The target is a bacterial protein containing a CBS domain. The nanobody's site on it combines a helical face, neighbouring loops and a little strand.

Target sequence: MKTIKQLLKTKSSQIFSVPASTSVLDALHVMMEKNISALLIMESGQLLGIFTERDYARKIILQGKSSADTFLAEVMTGQPITISPDDHIEVCMEIMTNKHIRHLPVVNETGVIGMVSIGDVVKFIIEDQKLTISQLESYISS

Starting nanobody: EVQLVESGGGLVQAGGSLRLSCVASGITIRDHIFAWYRQPPGNERDWVATILDDKTFYADSVKGRFTVSRDNAKNTLYLQMNSLEPEDTATYYCWDYNAGIWGQGTLVTVSS

Modelled complex:
């Protein structure tokens, strides 16, 4: 079984975050510039929340709010569900599917060490299966 | 101050049973997602069981032997461990996915 720690090794270690006082518009610009669909809200190393494109659709656009005049503190998902680097991928998938979440911050004793999307999970599983098939093919052909 | 405190560990003979408790303070466990993990001596932490709403999930190595449950009135998570094997020897931790915190752990030693 594969862990979140192993998944994190296959992707960029960069963590993108902004303070809760950030406007939704500025947050969207950061997400566009970094090509990410979710943004961590952090202050002084502490995780405060998460903001996603899904939050934007549901909490700003559908509620008729202005992105320039709305701040992340008002619309972010506070106290988000988090996962451990020691969690197995299957547990992560169960949380995502049962709680209808597409992004989970990864937290250990030192704080936030990354974030995992459902796309990351799917890509990791596909790549791991491709590696296994290749290894079996090589063993058979040796 | 948010804390999880495990208890109920100890020395037990192979084939025996133990029930571990994880008492939460500073939070209410209702609707939180919890897991039990274990760390065998000299090894990495390994997943044991998760409770999510009314659903429970188990590692293959413990399925059919271990049962996770909760009592919201006592703010306590339980792990019932039956048919214990020496390979179950580890420090057992509870983890709260919503609060992002670990307990301090309780040691279970299974003798042959």
């Amino acid at each position: 079984m594969k862990t979140i720690k192993q998944l994190l090794k296959t992707k960029s270690s960069q963590i993108f975050s902004v303070p809760a006082s950030t406007s939704v518009l500025d947050a969207l610009h950061v997400m566009m510039e970094k090509n990410i669909s979710a943004l961590l809200i952090m202050e002084s190393g502490q995780l405060l929340g998460i903001f996603t494109e899904r939050d934007y659709a549901r909490k700003i656009i559908l509620q008729g709010k202005s992105s320039a005049d709305t701040f992340l503190a008002e619309v972010m998902t506070g106290q988000p569900i988090t996962i451990s680097p020691d969690d197995h991928i299957e547990v992560c998938m169960e949380i995502m599917t049962n709680k209808h979440i597409r992004h989970l911050p990864v937290v250990n004793e030192t704080g936030v060490i990354g974030m995992v999307s459902i796309g990351d999970v799917v890509k990791f599983i596909i790549e791991d299966q491709k590696l296994t098939i290749s290894q079996l093919e090589s063993y058979i052909s040796s | 101050e948010v804390q999880l405190v495990e208890s109920g560990g100890g020395l037990v003979q192979a084939g025996g049973s133990l029930r571990l408790s994880c008492v939460a303070s500073g939070i209410t466990i209702r609707d939180h997602i919890f897991a039990w993990y274990r760390q065998p001596p000299g090894n990495e932490r390994d997943w044991v069981a998760t409770i999510l709403d009314d659903k429970t999930f188990y590692a293959d190595s413990v399925k059919g032997r271990f049962t996770v449950s909760r009592d919201n009135a006592k703010n306590t998570l339980y792990l019932q461990m039956n048919s214990l094997e020496p390979e179950d020897t580890a420090t057992y931790y509870c983890w709260d996915y919503n609060a992002g915190i670990w307990g301090q752990g309780t040691l279970v030693t299974v003798s042959s």

Both chains are numbered sequentially, without antibody numbering. Every structure and binding effect here comes from computation, not experiment. Replacements are always in the binder, and each design is built on and compared with the baseline, the best design so far.

## Design 1

Problem: D53 in CDR2 forms a salt bridge with target K99. Tell me whether the D53I variant is predicted to gain or lose affinity.

Solution: It loses predicted affinity. I53 only grazes K99, and binder L52 leaves target I95. Losing the charge pairing is the likely cost.

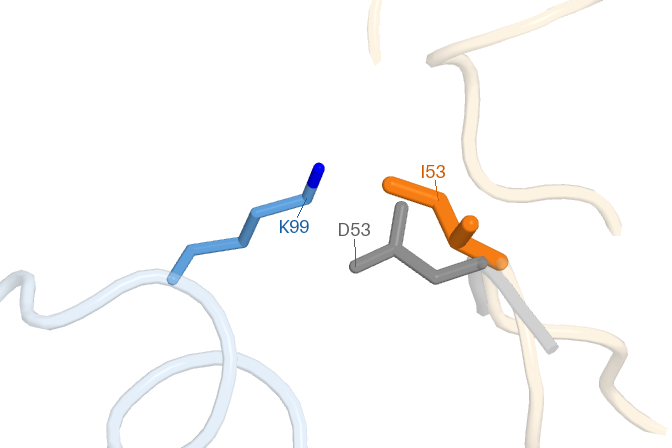
D53I beside target K99, with the old side chain gray, the new one orange and target residues blue. Here and below, any dashes link polar atoms that lie close in one sampled model; only those that persist from model to model count as bonds in the text.

## Design 2

Problem: Y97 in CDR3 hydrogen-bonds to target T82 and D87 and packs against I83, D87, V91 and I95. Would Y97L strengthen the modelled grip?

Solution: No, the modelled grip weakens. L97 keeps its backbone bonds to T82 but packs only there. New contacts elsewhere apparently cannot make up for the polar ring.

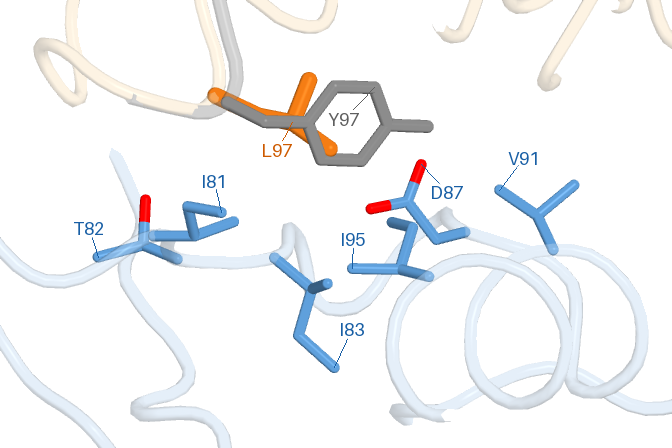
Y97L among target T82, I83, D87, V91 and I95.

## Design 3

Problem: D31 in CDR1 barely reaches target K99. Describe the change in predicted affinity resulting from D31N.

Solution: Predicted affinity rises, and D31N joins the baseline. The backbone of N31 hydrogen-bonds to K99, and binder D53 gains a bond to target N98. The neutral amide may help the loop settle.

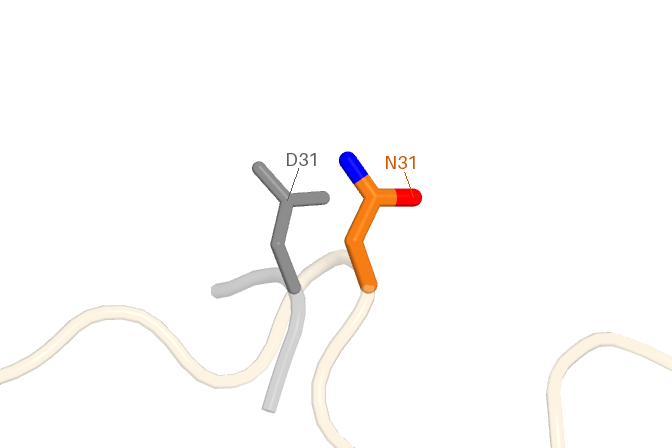
D31N, with no target residue near enough to draw.

## Design 4

Problem: T50 in CDR2 packs against target V91. Tell me whether T50K gains or loses predicted affinity.

Solution: It loses a great deal, and no reliable pose emerges. A long, charged lysine probably fits poorly against this hydrophobic spot.

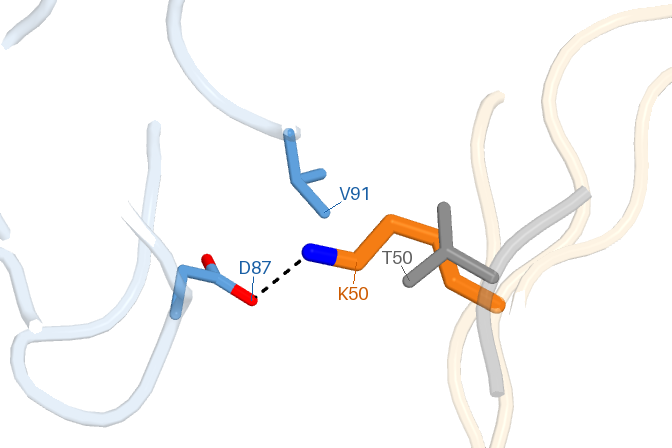
T50K near target D87 and V91.

## Design 5

Problem: L52 in CDR2 rests on target E94, I95 and N98. Would L52I strengthen predicted binding?

Solution: No, predicted binding stays roughly where it was, and the baseline keeps leucine. I52 touches the same residues, suggesting that either isomer can cover this stretch of helix.

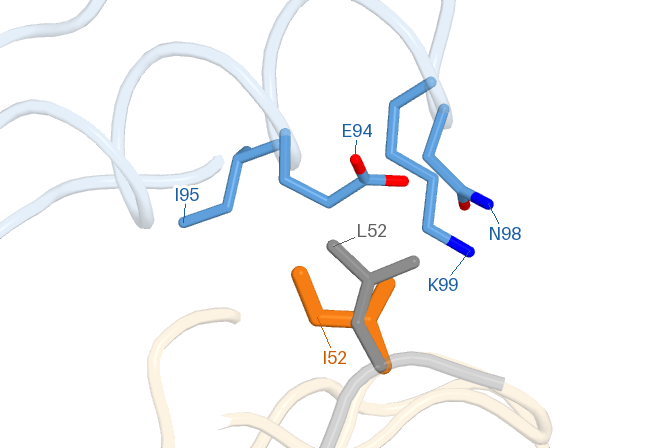
L52I against target E94, I95, N98 and K99.

## Design 6

Problem: L52 still lies against target E94, I95 and N98. Describe the change in predicted affinity from L52P.

Solution: Predicted affinity falls sharply. P52 merely brushes N98. Binder N31 and D53 lose hydrogen bonds, and binder K55 loses its salt bridge to target E94. Proline probably lacks the reach and may distort the loop.

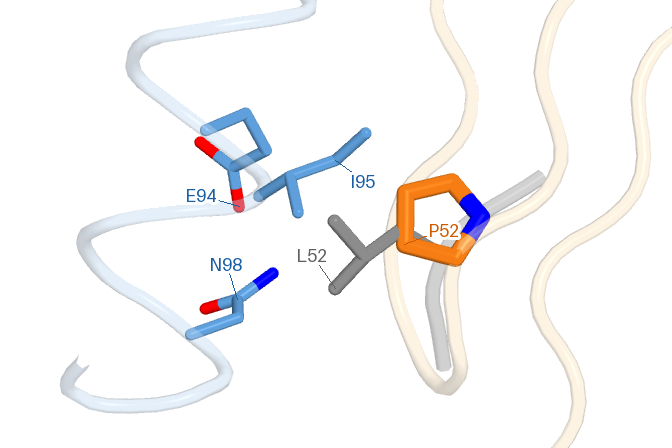
L52P beside target E94, I95 and N98.

## Design 7

Problem: D53 now hydrogen-bonds to target N98 besides pairing with K99. Tell me whether D53Y gains or loses predicted affinity.

Solution: It loses heavily, leaving no trustworthy pose. Like isoleucine, tyrosine cannot supply the negative charge, and its bulk may add to the cost.

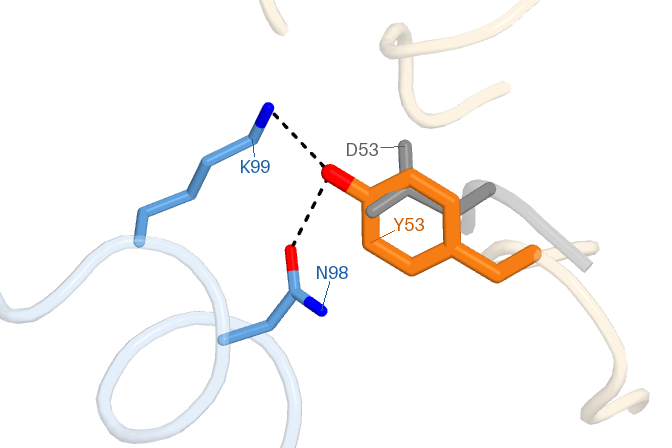
D53Y near target N98 and K99.

## Design 8

Problem: Y97 bonds to target T82 and D87 and packs on I83, D87 and I95. Would Y97N tighten the modelled grip?

Solution: No, the modelled grip loosens. N97 hydrogen-bonds to T82 and D87, but its packing disappears, and binder N31 and D53 lose hydrogen bonds. Polar bonds alone seem unable to replace a ring.

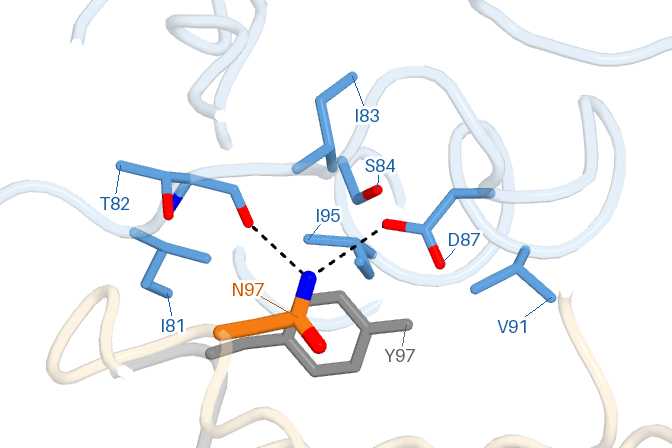
Y97N among target T82, I83, D87 and I95.

## Design 9

Problem: The backbone of N31 bonds to target K99. Describe the change in predicted affinity from N31Y.

Solution: Predicted affinity drops steeply, with no dependable pose. Tyrosine could make the same backbone bond, so its size may instead upset the loop.

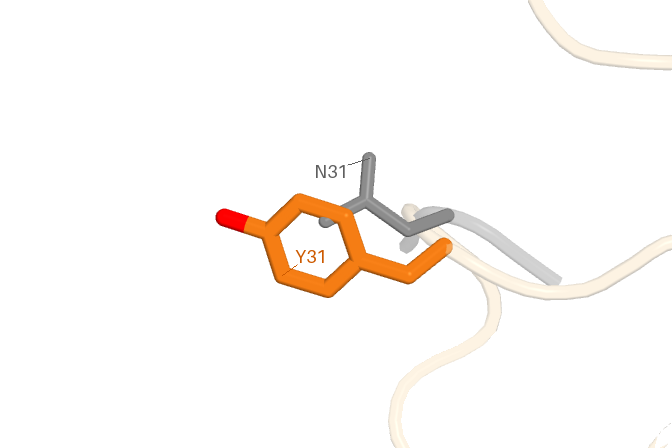
N31Y laid onto the earlier design's pose, with no target residue near enough to draw.

## Design 10

Problem: Y97 retains its bonds to target T82 and D87 and its packing on I83, D87 and I95. Tell me whether Y97H gains or loses predicted affinity.

Solution: It gains, and H97 enters the baseline. Histidine gives up the D87 bond but bonds more extensively to T82 and still packs on I83. Binder W95 gains packing on target T82 and I83, and binder Y37 on target D86. A compact polar ring may combine what leucine and asparagine each offer only in part.

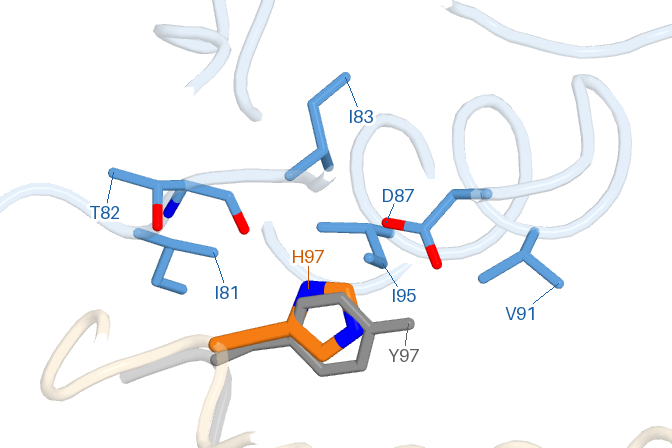
Y97H among target T82, I83, D87 and I95.

## Design 11

Problem: I33 in CDR1 packs against target I81, I95 and K99. Would I33P strengthen predicted binding?

Solution: No, predicted binding weakens greatly. P33 keeps I95 and K99 but loses I81, while binder Y37 leaves target S84. Proline may fit poorly within this version of the loop.

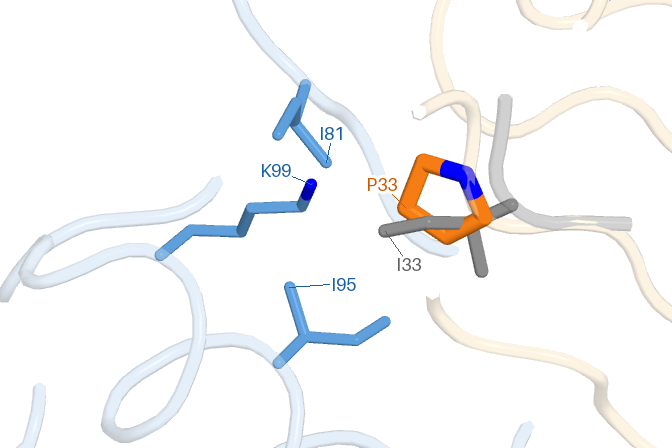
I33P against target I81, I95 and K99.

## Design 12

Problem: L52 packs on target E94, I95 and N98, F57 packs on target E94, and the binder's own N98 skims target Q79, P80 and I81. Describe the change in predicted affinity from L52F/F57Y/N98A.

Solution: Predicted affinity falls a long way, and no credible pose remains. Larger CDR2 side chains might crowd the helix, but no single replacement can be blamed.

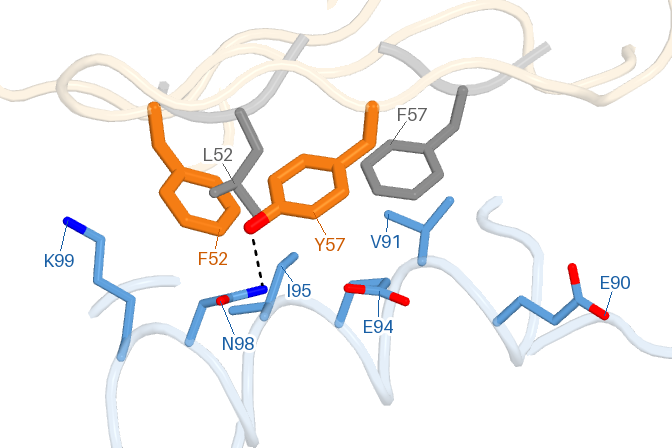
L52F/F57Y near target V91, E94, I95 and N98.

## Design 13

Problem: I33 packs on target I81, I95 and K99, and W95 on target T82, I83, S84 and V107. H97 bonds to target T82 and touches I83. Tell me whether I33D/W95A/H97T gains or loses predicted affinity.

Solution: It loses badly, and the pose is uncertain. Removing two rings and placing a charge beside hydrophobic residues could each hurt, but their effects cannot be separated.

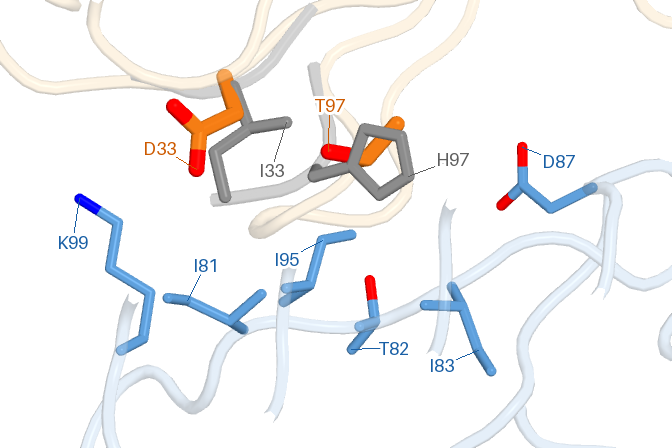
I33D/H97T laid onto the earlier design's pose, near target I81, T82, I83 and I95.

## Design 14

Problem: I33 contacts target I81, I95 and K99, F34 has no stable target contact, and G100 in CDR3 grazes target T82. Would I33P/F34L/G100P strengthen the modelled grip?

Solution: Yes, the modelled grip strengthens, and all three join the baseline. P33 again loses I81, and L34 makes no lasting contact. P100 packs on target T82 and V107, while binder W95 leaves V107. Binder N98 bonds to the backbone of target Q79, and binder W102 meets target E109.

Since I33P alone fares poorly, one or both companions must offset it. P100 may stiffen CDR3 and L34 may adjust the nanobody's core, but neither is tested alone.

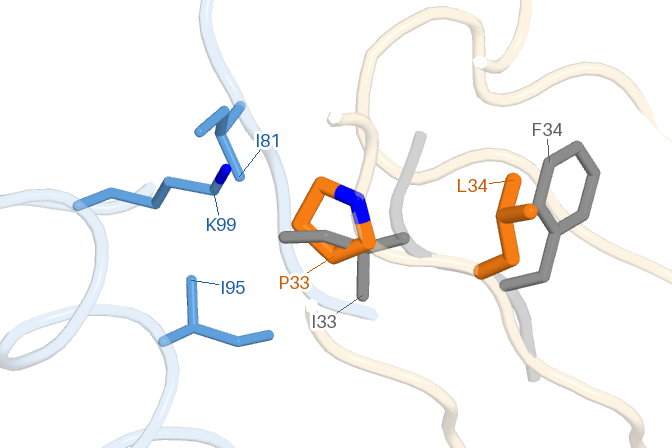
I33P/F34L near target I81, I95 and K99.

## Design 15

Problem: F57 in CDR2 packs on target E94. Describe the change in predicted affinity from F57L.

Solution: Predicted affinity rises, and L57 is carried forward. It touches both V91 and E94, and binder K55 gains packing on E94. The smaller, branched side chain probably nestles closer to the helix.

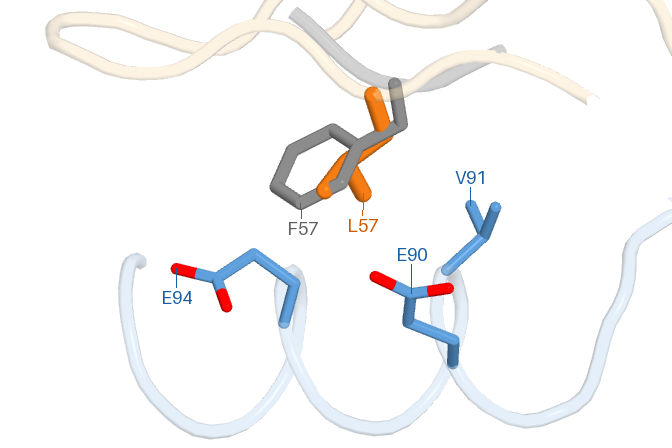
F57L beside target E90, V91 and E94.

## Design 16

Problem: In this baseline, D53 still pairs with target K99. Tell me whether D53Y gains or loses predicted affinity here.

Solution: It again loses heavily. Y53 holds no consistent target contact, reinforcing the inference that this position needs its charge.

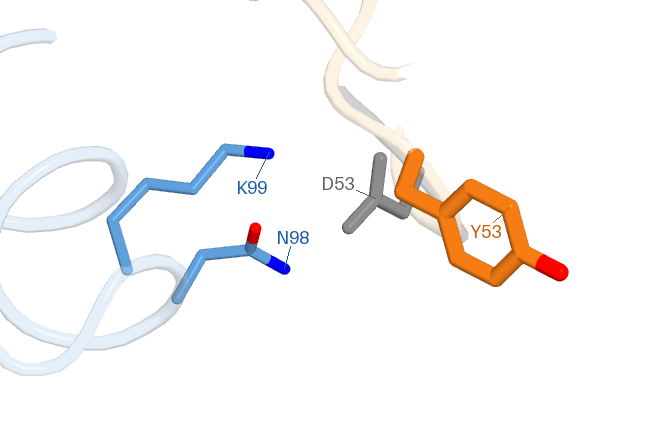
D53Y near target N98 and K99.

## What the target wants

The best overall is design 15, which carries D31N/I33P/F34L/F57L/Y97H/G100P. It has a confidently modelled interface and is predicted to bind far better than the start.

Final nanobody: EVQLVESGGGLVQAGGSLRLSCVASGITIRNHPLAWYRQPPGNERDWVATILDDKTLYADSVKGRFTVSRDNAKNTLYLQMNSLEPEDTATYYCWDHNAPIWGQGTLVTVSS

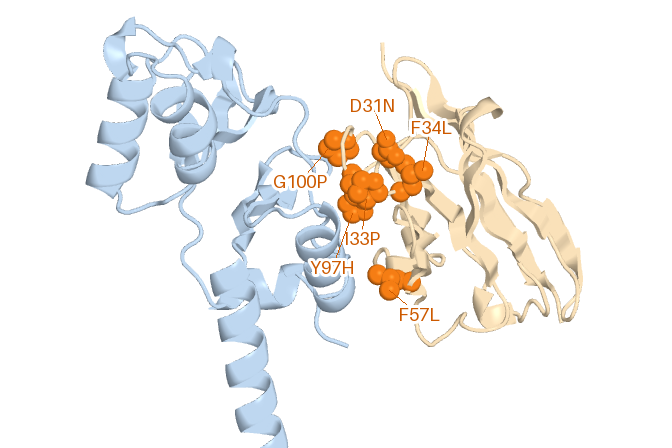
The final complex, with the target pale blue, the binder pale orange and changed side chains as orange spheres.

Along the target's helix, the predictions favor a negative charge at binder 53 facing target K99, with asparagine at binder 31. They favor modest side chains over target V91, E94 and I95: threonine at binder 50, leucine or isoleucine at 52, and leucine at 57.

Against target T82 and I83, they favor a polar ring at binder 97, with histidine the best tried. Binder W95 packs alongside, framework Y37 and W47 cover target D86, D87, H88 and V91, and binder E44, R45 and K55 pair with target K5, E109 and E94, respectively. None of these supporting positions is tested alone.

The predictions disfavor uncharged replacements at binder 53, tyrosine at 31, lysine at 50, proline at 52, and leucine or asparagine at 97. Proline at 33 is favored only in the company of F34L/G100P.